# Side-chain swaps in a nanobody against a bacterial deaminase

The target is 2-iminobutanoate/2-iminopropanoate deaminase from Negativicoccus succinicivorans.

Target sequence: MANIITDQAPAAVGPYVQGKTANGWCYVSGQLGLDPATGELPNDAVAQLVQALTNAAAILEAAGLSKEDIVKVTLYITDMGGFQTLNEAYAEFFGATKPARTCVEVSALPKGGAVVVDVIAYDEGAQ

Starting nanobody, numbered sequentially along the chain: EVQLVESGGGVVQPGGSLRLSCAASGFTISNYNLYWYRQAAGIERELIASILTNGSTAYVDSVKGRFTISRDNSENTMYLQMNSLRAEDTGLYYCTAHEPSDPGPSGGKSKRYWGQGTLVTVSS

Structure prediction before any mutation:
């Protein structure tokens, strides 16, 4: 097992790592839409989603992977009424790549966030 | 026609140094994230060092402070300087090149290339 550490995504500020690899599998800690340079959240939920996905991709790049290696995405959102707009930005981010997905509404997310993205990827080249 | 070729492996005593090279042909490394992996007998291939297109580097804890990854775009070559080598550093060392993820609209798969590996043996 190995920890993933990169300055291209928000730093881990608690008892967790940005990501972890084992036997070709890569687990990325849930990502808020924090700007990795400033630590701020955008006000807009769509902007938070795009930044959260970008942060997850940066952690995957530090592990030698890319968004095409994602197997599963879990979206935690605070307002399902806004899902259509989030889903459009999500589709634009992934293009032809279609990971398995769960989306759930939750009562609150850290730092007052609108979105958290949880990603699992697999490195076929690890064999 | 695309190739990554590692060289510089060999047998060295504990505490010694080696410099690995990874020469690319058929593509230009400047647009690629570059990585070194190692594989000891009977275990999974592990990422040990990375250098991104923006020059940012990262290392796993077991090599940090001892290994330095670098690139020379003019020679289309990446390097791994390995100092203070230990027995547990023994293994087959691979270089890889991977196109960065594009966070915007993307329909294509990022290209990823692997070398064939160069053997490093650290023995007393």
């Amino acid at each position: 097992m190995a920890n993933i550490i990169t300055d291209q995504a928000p730093a881990a500020v608690g008892p967790y790592v940005q990501g972890k690899t084992a036997n070709g599998w890569c687990y990325v800690s849930g990502q808020l839409g924090l700007d990795p340079a400033t630590g701020e959240l955008p006000n807009d939920a769509v902007a938070q989603l795009v930044q959260a996905l970008t942060n997850a991709a940066a952690i995957l790049e530090a592990a030698g992977l890319s968004k095409e290696d994602i197997v599963k995405v879990t979206l935690y959102i605070t307002d399902m009424g806004g899902f259509q707009t989030l889903n459009e930005a999500y589709a634009e981010f992934f293009g032809a790549t279609k990971p398995a997905r769960t989306c759930v509404e939750v009562s609150a997310l850290p730092k007052g966030g609108a979105v958290v993205v949880d990603v699992i990827a697999y490195d076929e080249g690890a064999q | 026609e695309v190739q990554l070729v590692e060289s510089g492996g060999g047998v060295v005593q504990p505490g010694g140094s080696l410099r690995l090279s990874c020469a690319a042909s058929g593509f230009t490394i400047s647009n690629y994230n570059l990585y070194w992996y190692r594989q000891a007998a009977g275990i999974e291939r592990e990422l040990i060092a990375s250098i991104l297109t923006n020059g940012s580097t990262a290392y796993v804890d077991s090599v940090k402070g001892r290994f330095t990854i670098s690139r020379d775009n003019s020679e289309n070559t990446m390097y791994l300087q390995m100092n203070s080598l230990r027995a547990e550093d023994t293994g087959l060392y691979y270089c890889t090149a991977h196109e960065p993820s594009d966070p915007g609209p993307s329909g294509g798969k990022s290209k990823r290339y692997w070398g064939q590996g160069t053997l490093v043996t650290v023995s007393s």

Every structure and binding outcome here is a computed prediction rather than a measurement.

## L52S

We begin in the binder's CDR2, where L52 rests against Q8 in a target loop, and swap it for serine. Predicted binding is weaker, so the starting design remains our template, the best design so far.

The serine finds no lasting partner, and the neighbouring binder residues N54 and S56 lose their hydrogen bonds to target Q8 and D7. The leucine's bulk probably helps seat this whole stretch.

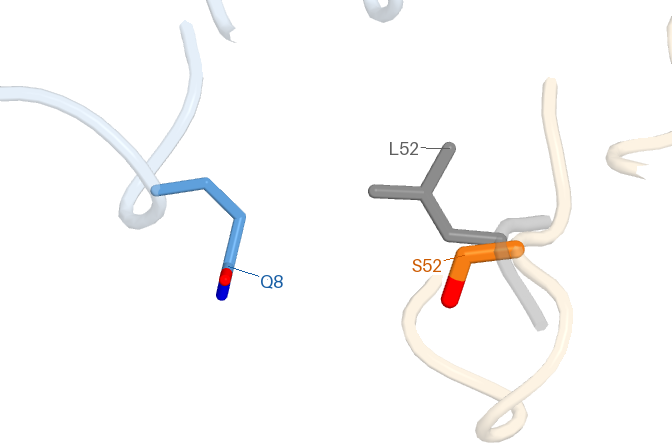
L52S beside target Q8, with the old side chain in gray, the new one in orange and the target in blue. The close-ups each come from a single predicted structure, whose polar contacts are dashed; the text counts only contacts that most of the models share.

## S106K

Over in CDR3, S106 only grazes target K67, E68, G95 and A96. What happens with a lysine there? The swap is predicted to be harmless, but it brings no gain and the template keeps its serine.

The lysine makes no steady contact, even with acidic E68 nearby. Its long, flexible side chain may simply stay in solvent.

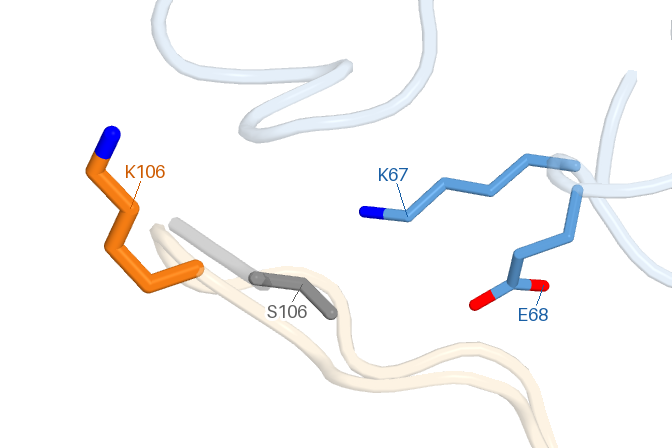
S106K, shown with target K67 and E68.

## P103A

In the same loop, P103 brushes target T54, K67 and F93, and this variant makes it alanine. Predicted binding is about the same, and the template is unchanged.

The alanine has no persistent contact with the target. The proline ring apparently contributes little here, through either packing or stiffness.

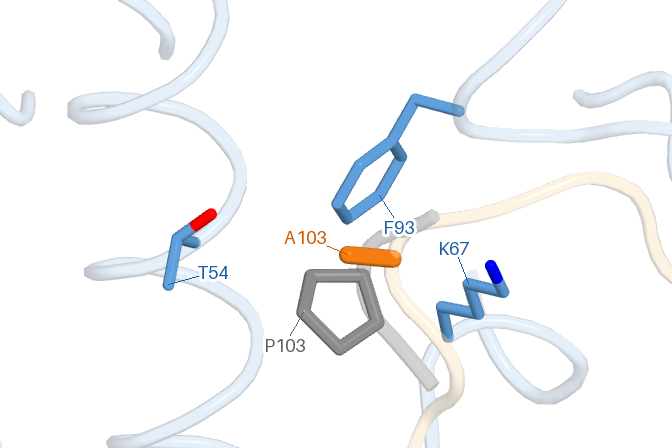
P103A, shown with target T54, K67 and F93.

## S110R

Further along CDR3, S110 hydrogen-bonds to E68, on a target helix. We swap it for arginine. This variant is predicted to bind better and becomes the template.

The arginine forms a salt bridge with E68, a plausible reason for the gain. The wider interface shifts too: binder S50, S56 and V60 pick up contacts with target A62, Q8 and A2, while binder H98, R112 and W114 give up contacts with target L65, G64 and G125. The charge pair may be only part of the story.

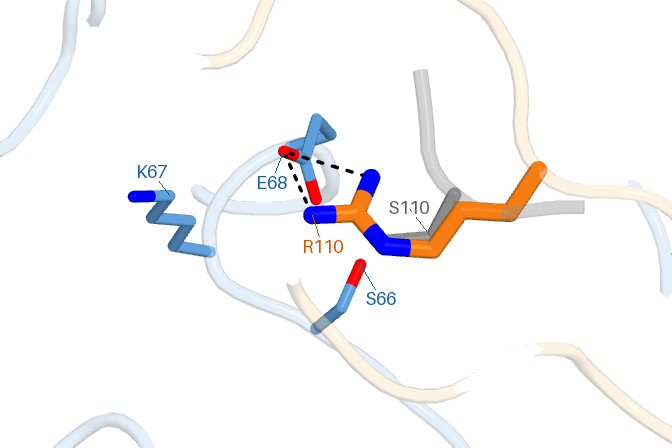
S110R, shown with target S66, K67 and E68.

## G107T

G107, also in CDR3, lightly touches target A96, and here it becomes threonine. The swap is predicted to boost binding, so we carry it forward alongside R110.

The threonine still only skims A96, so its own contacts do not explain the result. Elsewhere, binder H98, S101 and P105 settle against target L65, K67 and E92, while R110 loses its salt bridge. Replacing flexible glycine with a branched residue may steady the loop in a shape that fits.

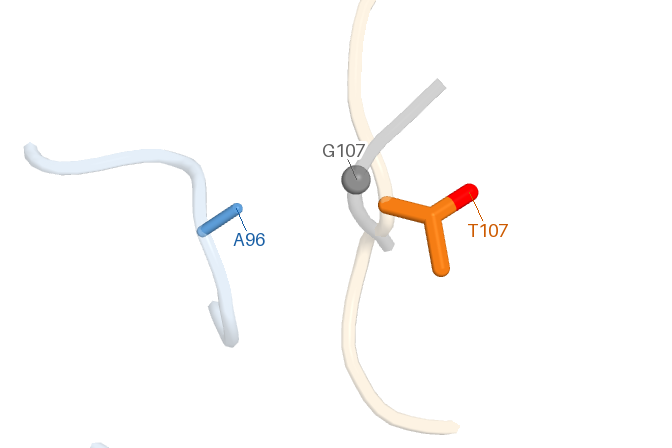
G107T, shown with target A96.

## Y35F

Now to CDR1. Y35 hydrogen-bonds to the backbone of target E61 and lies against target G64. Phenylalanine removes just the hydroxyl. Predicted binding is far weaker, and the template keeps tyrosine.

The ring still meets G64, but the hydrogen bond is gone. Binder S101 also lets go of target K67, and binder S56 stops packing against target Q8. That small hydroxyl seems to position the binder in a way the ring alone cannot.

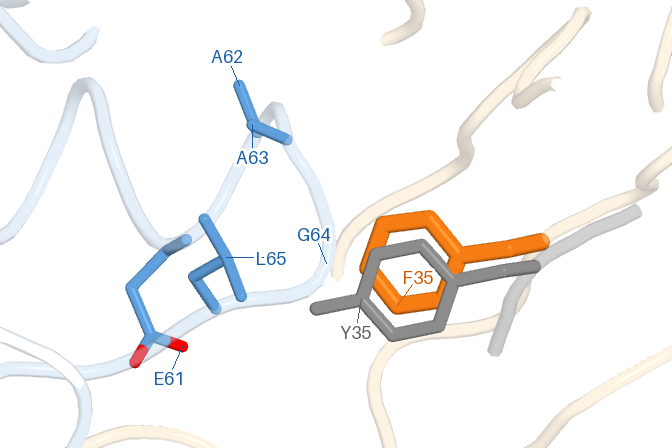
Y35F, shown with target E61, A62, A63, G64 and L65.

## R112W

Near the end of CDR3, R112 forms a salt bridge with target D123. With tryptophan in its place, the variant is predicted to bind much worse, and we set it aside.

The tryptophan leans on target G125 but has no charge to offer D123, and binder S101 again loses contacts with target K67. Aromatic packing is apparently a poor trade for a charge pair at this acidic spot.

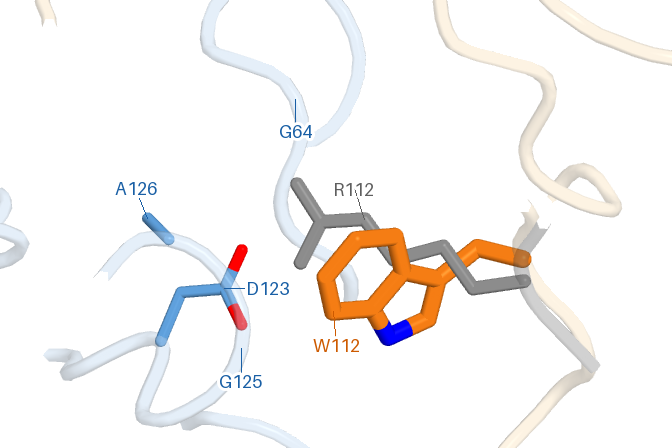
R112W, shown with target G64, D123, G125 and A126.

## A58V

Back in CDR2, A58 makes only glancing contact with target I5 and A62. We swap it for valine. The change is predicted to be helpful, and V58 joins T107 and R110 in the template.

Valine packs against target T6 and A62, and over in CDR3 the backbone of binder D102 gains a hydrogen bond to target E68. The extra methyl groups probably fill a gap between a target loop and helix that alanine leaves open.

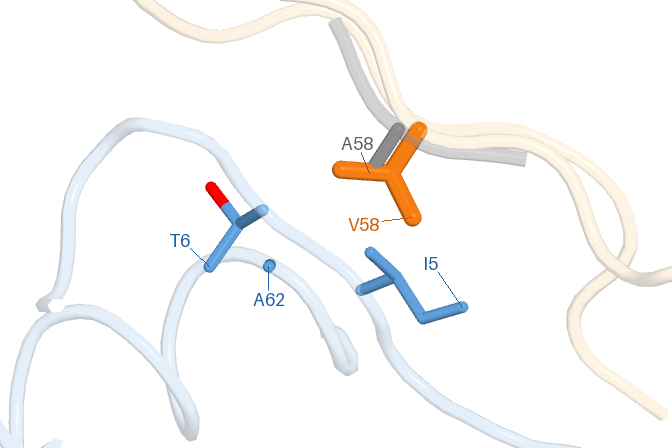
A58V, shown with target I5, T6 and A62.

## R110H

In the current template, R110 of CDR3 lies against target E68. This variant puts histidine there. The swap is predicted to diminish binding, so arginine stays.

Histidine scarcely reaches E68, and binder H98, S101 and D102 lose contacts with target L65, K67 and E68. Like the original serine, histidine is shorter than arginine, and it is usually neutral. Reach and positive charge may both count, even without a steady salt bridge.

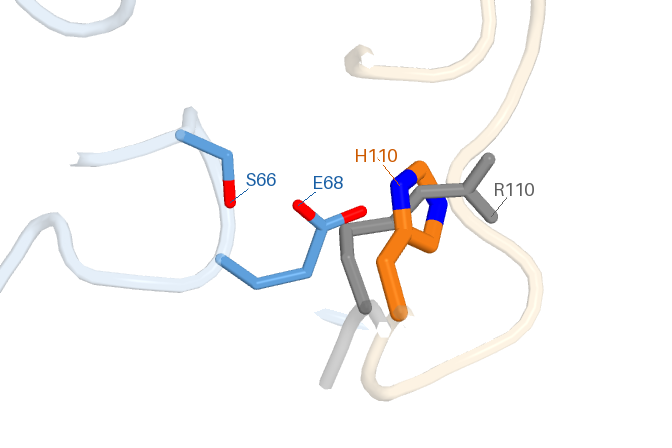
R110H, shown with target S66 and E68.

## K109N

Next door, binder K109 hydrogen-bonds to the backbone of target E68 and forms a salt bridge with target D69. Suppose it becomes asparagine. Predicted binding is weaker, and the template retains lysine.

The asparagine holds on to neither partner, and binder S101 and D102 lose contacts with target K67 and E68. A short, neutral amide likely cannot stand in for a long, charged side chain at this acidic patch.

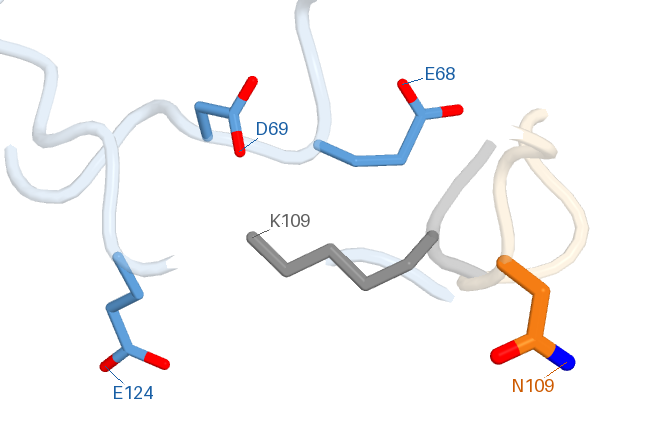
K109N, shown with target E68, D69 and E124.

## S106T

We return to S106 in CDR3, this time with threonine. In the present template the serine nestles against target E68, hydrogen-bonds to E68 and T97, and pairs backbone to backbone with target F94 and A96. The swap is predicted to be harmful and is not kept.

Threonine retains the E68 packing and a hydrogen bond to the F94 backbone, but the rest of the network goes. Binder H98 and S101 lose contacts too, although R110 regains its salt bridge. The added methyl may crowd a snug site. The earlier lysine swap belongs to a template in which this position is hardly engaged, which could explain the different outcomes.

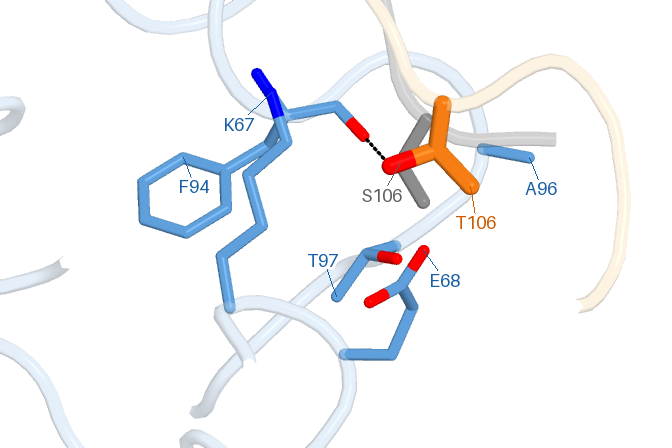
S106T, shown with target K67, E68, F94, A96 and T97.

## N33Y

In CDR1, N33 hydrogen-bonds to E61 on a target helix, and we swap it for tyrosine. The variant is predicted to bind far worse, leaving the template as it is.

The ring presses against E61 without replacing the hydrogen bond. CDR2 shifts as well: binder N54 switches from target Q8 to D7, and binder S56 and V58 lose their packing against target Q8 and T6. Tyrosine is probably too bulky for a position suited to a compact polar group.

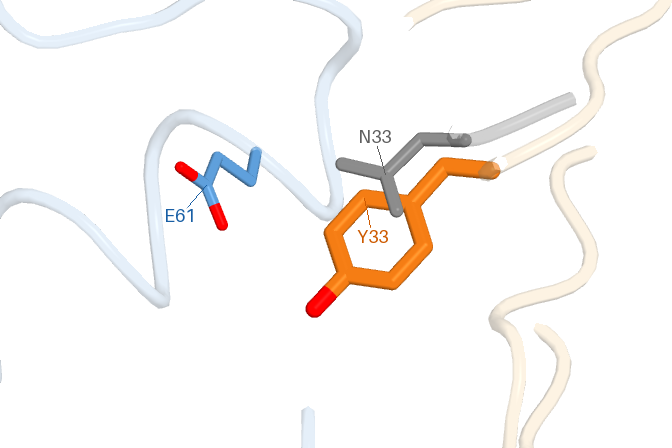
N33Y, shown with target E61.

## Y35F with V58 in place

Here phenylalanine replaces binder Y35 in the template that now carries V58. As before, the tyrosine bonds to the backbone of target E61 and sits against G64. The swap is predicted to diminish binding sharply, and tyrosine stays.

The ring keeps its G64 contact, the hydrogen bond disappears, and binder S56 and S101 lose the same contacts as before. Seeing this in both templates strengthens the inference that the hydroxyl is an anchor.

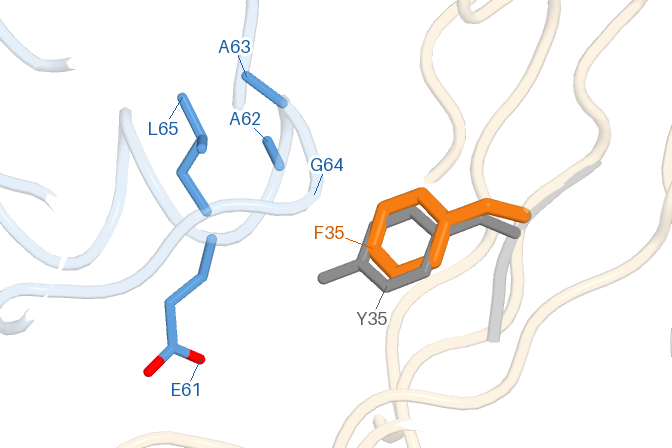
Y35F, shown with target residues E61 through L65.

## S56I

S56 in CDR2 hydrogen-bonds to target D7 and touches target Q8. This variant makes it isoleucine. Predicted binding is weaker, so we keep serine.

Isoleucine still meets Q8, but its side chain cannot hydrogen-bond to D7. Binder N54 loses its bond to Q8 and binder V58 comes away from target T6, and a new salt bridge from binder K109 to target E124 does not compensate. This polar target loop seems to prefer a small polar partner.

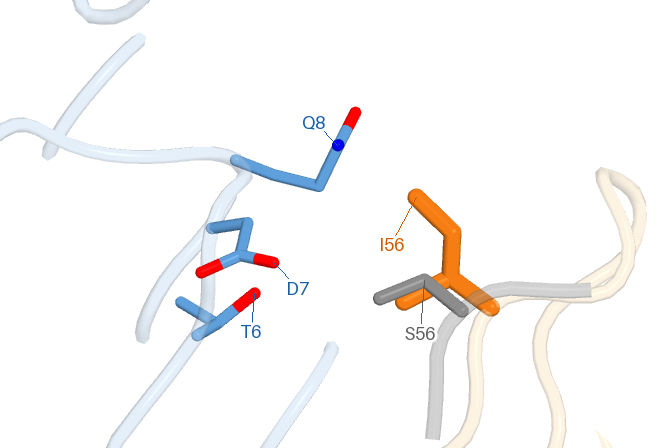
S56I, shown with target T6, D7 and Q8.

## S56R

Take the same serine, with its contacts to target D7 and Q8, and swap it for arginine. This is predicted to be very harmful, and the template again stands.

Arginine does form a salt bridge with D7, but the Q8 packing is lost. In CDR3, binder S101 and D102 lose contacts with target K67 and E68, while binder R110 pairs with E68 but also comes close to the like-charged K67. As with isoleucine, a larger side chain probably disturbs the fit, here despite a matching charge.

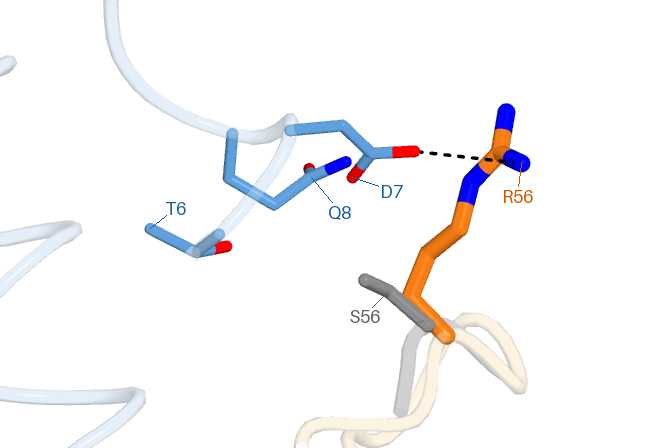
S56R, shown with target T6, D7 and Q8.

## A58V+G107T+S110R

The best design of the series carries A58V+G107T+S110R. It is predicted to bind far better than the start, and its interface is modelled with confidence.

Final sequence: EVQLVESGGGVVQPGGSLRLSCAASGFTISNYNLYWYRQAAGIERELIASILTNGSTVYVDSVKGRFTISRDNSENTMYLQMNSLRAEDTGLYYCTAHEPSDPGPSTGKRKRYWGQGTLVTVSS

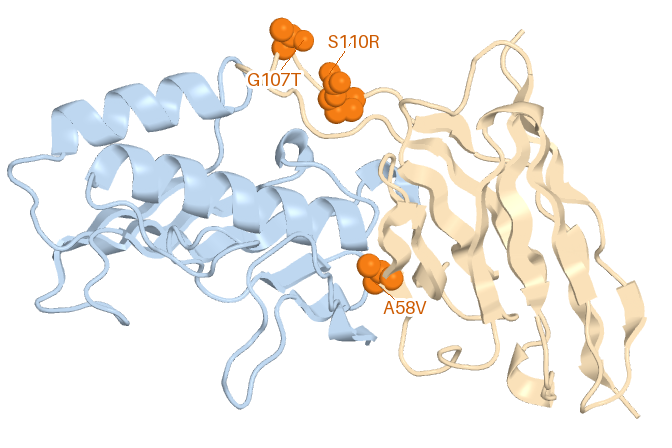
The whole final complex, with the target in pale blue, the binder in pale orange and the side chains of A58V+G107T+S110R as orange spheres.

So what does this target want from a binder? Around target E61 and G64, the predictions favor precise hydrogen bonding, from a compact amide at binder position 33 and a tyrosine with its hydroxyl at 35. Facing the target's acidic D69, E68 and D123, they favor long, positive side chains: binder K109, R110 and R112.

Along the target loop from T6 to Q8, the favored binder has leucine at 52, a small polar serine at 56, and valine at 58 to bridge toward target A62. In CDR3, threonine is preferred to glycine at 107, and serine to threonine at 106 once that position is engaged. Binder S101 is never swapped, but its packing against target K67 disappears in many variants with weaker predicted binding, so it looks worth preserving.

The predictions argue against adding bulk at binder positions 33 and 56, shrinking 52 to serine, removing the hydroxyl at 35, or giving up the positive side chains at 109, 110 and 112. They favor swaps that improve the fit of the interface as a whole, which a new salt bridge alone does not guarantee.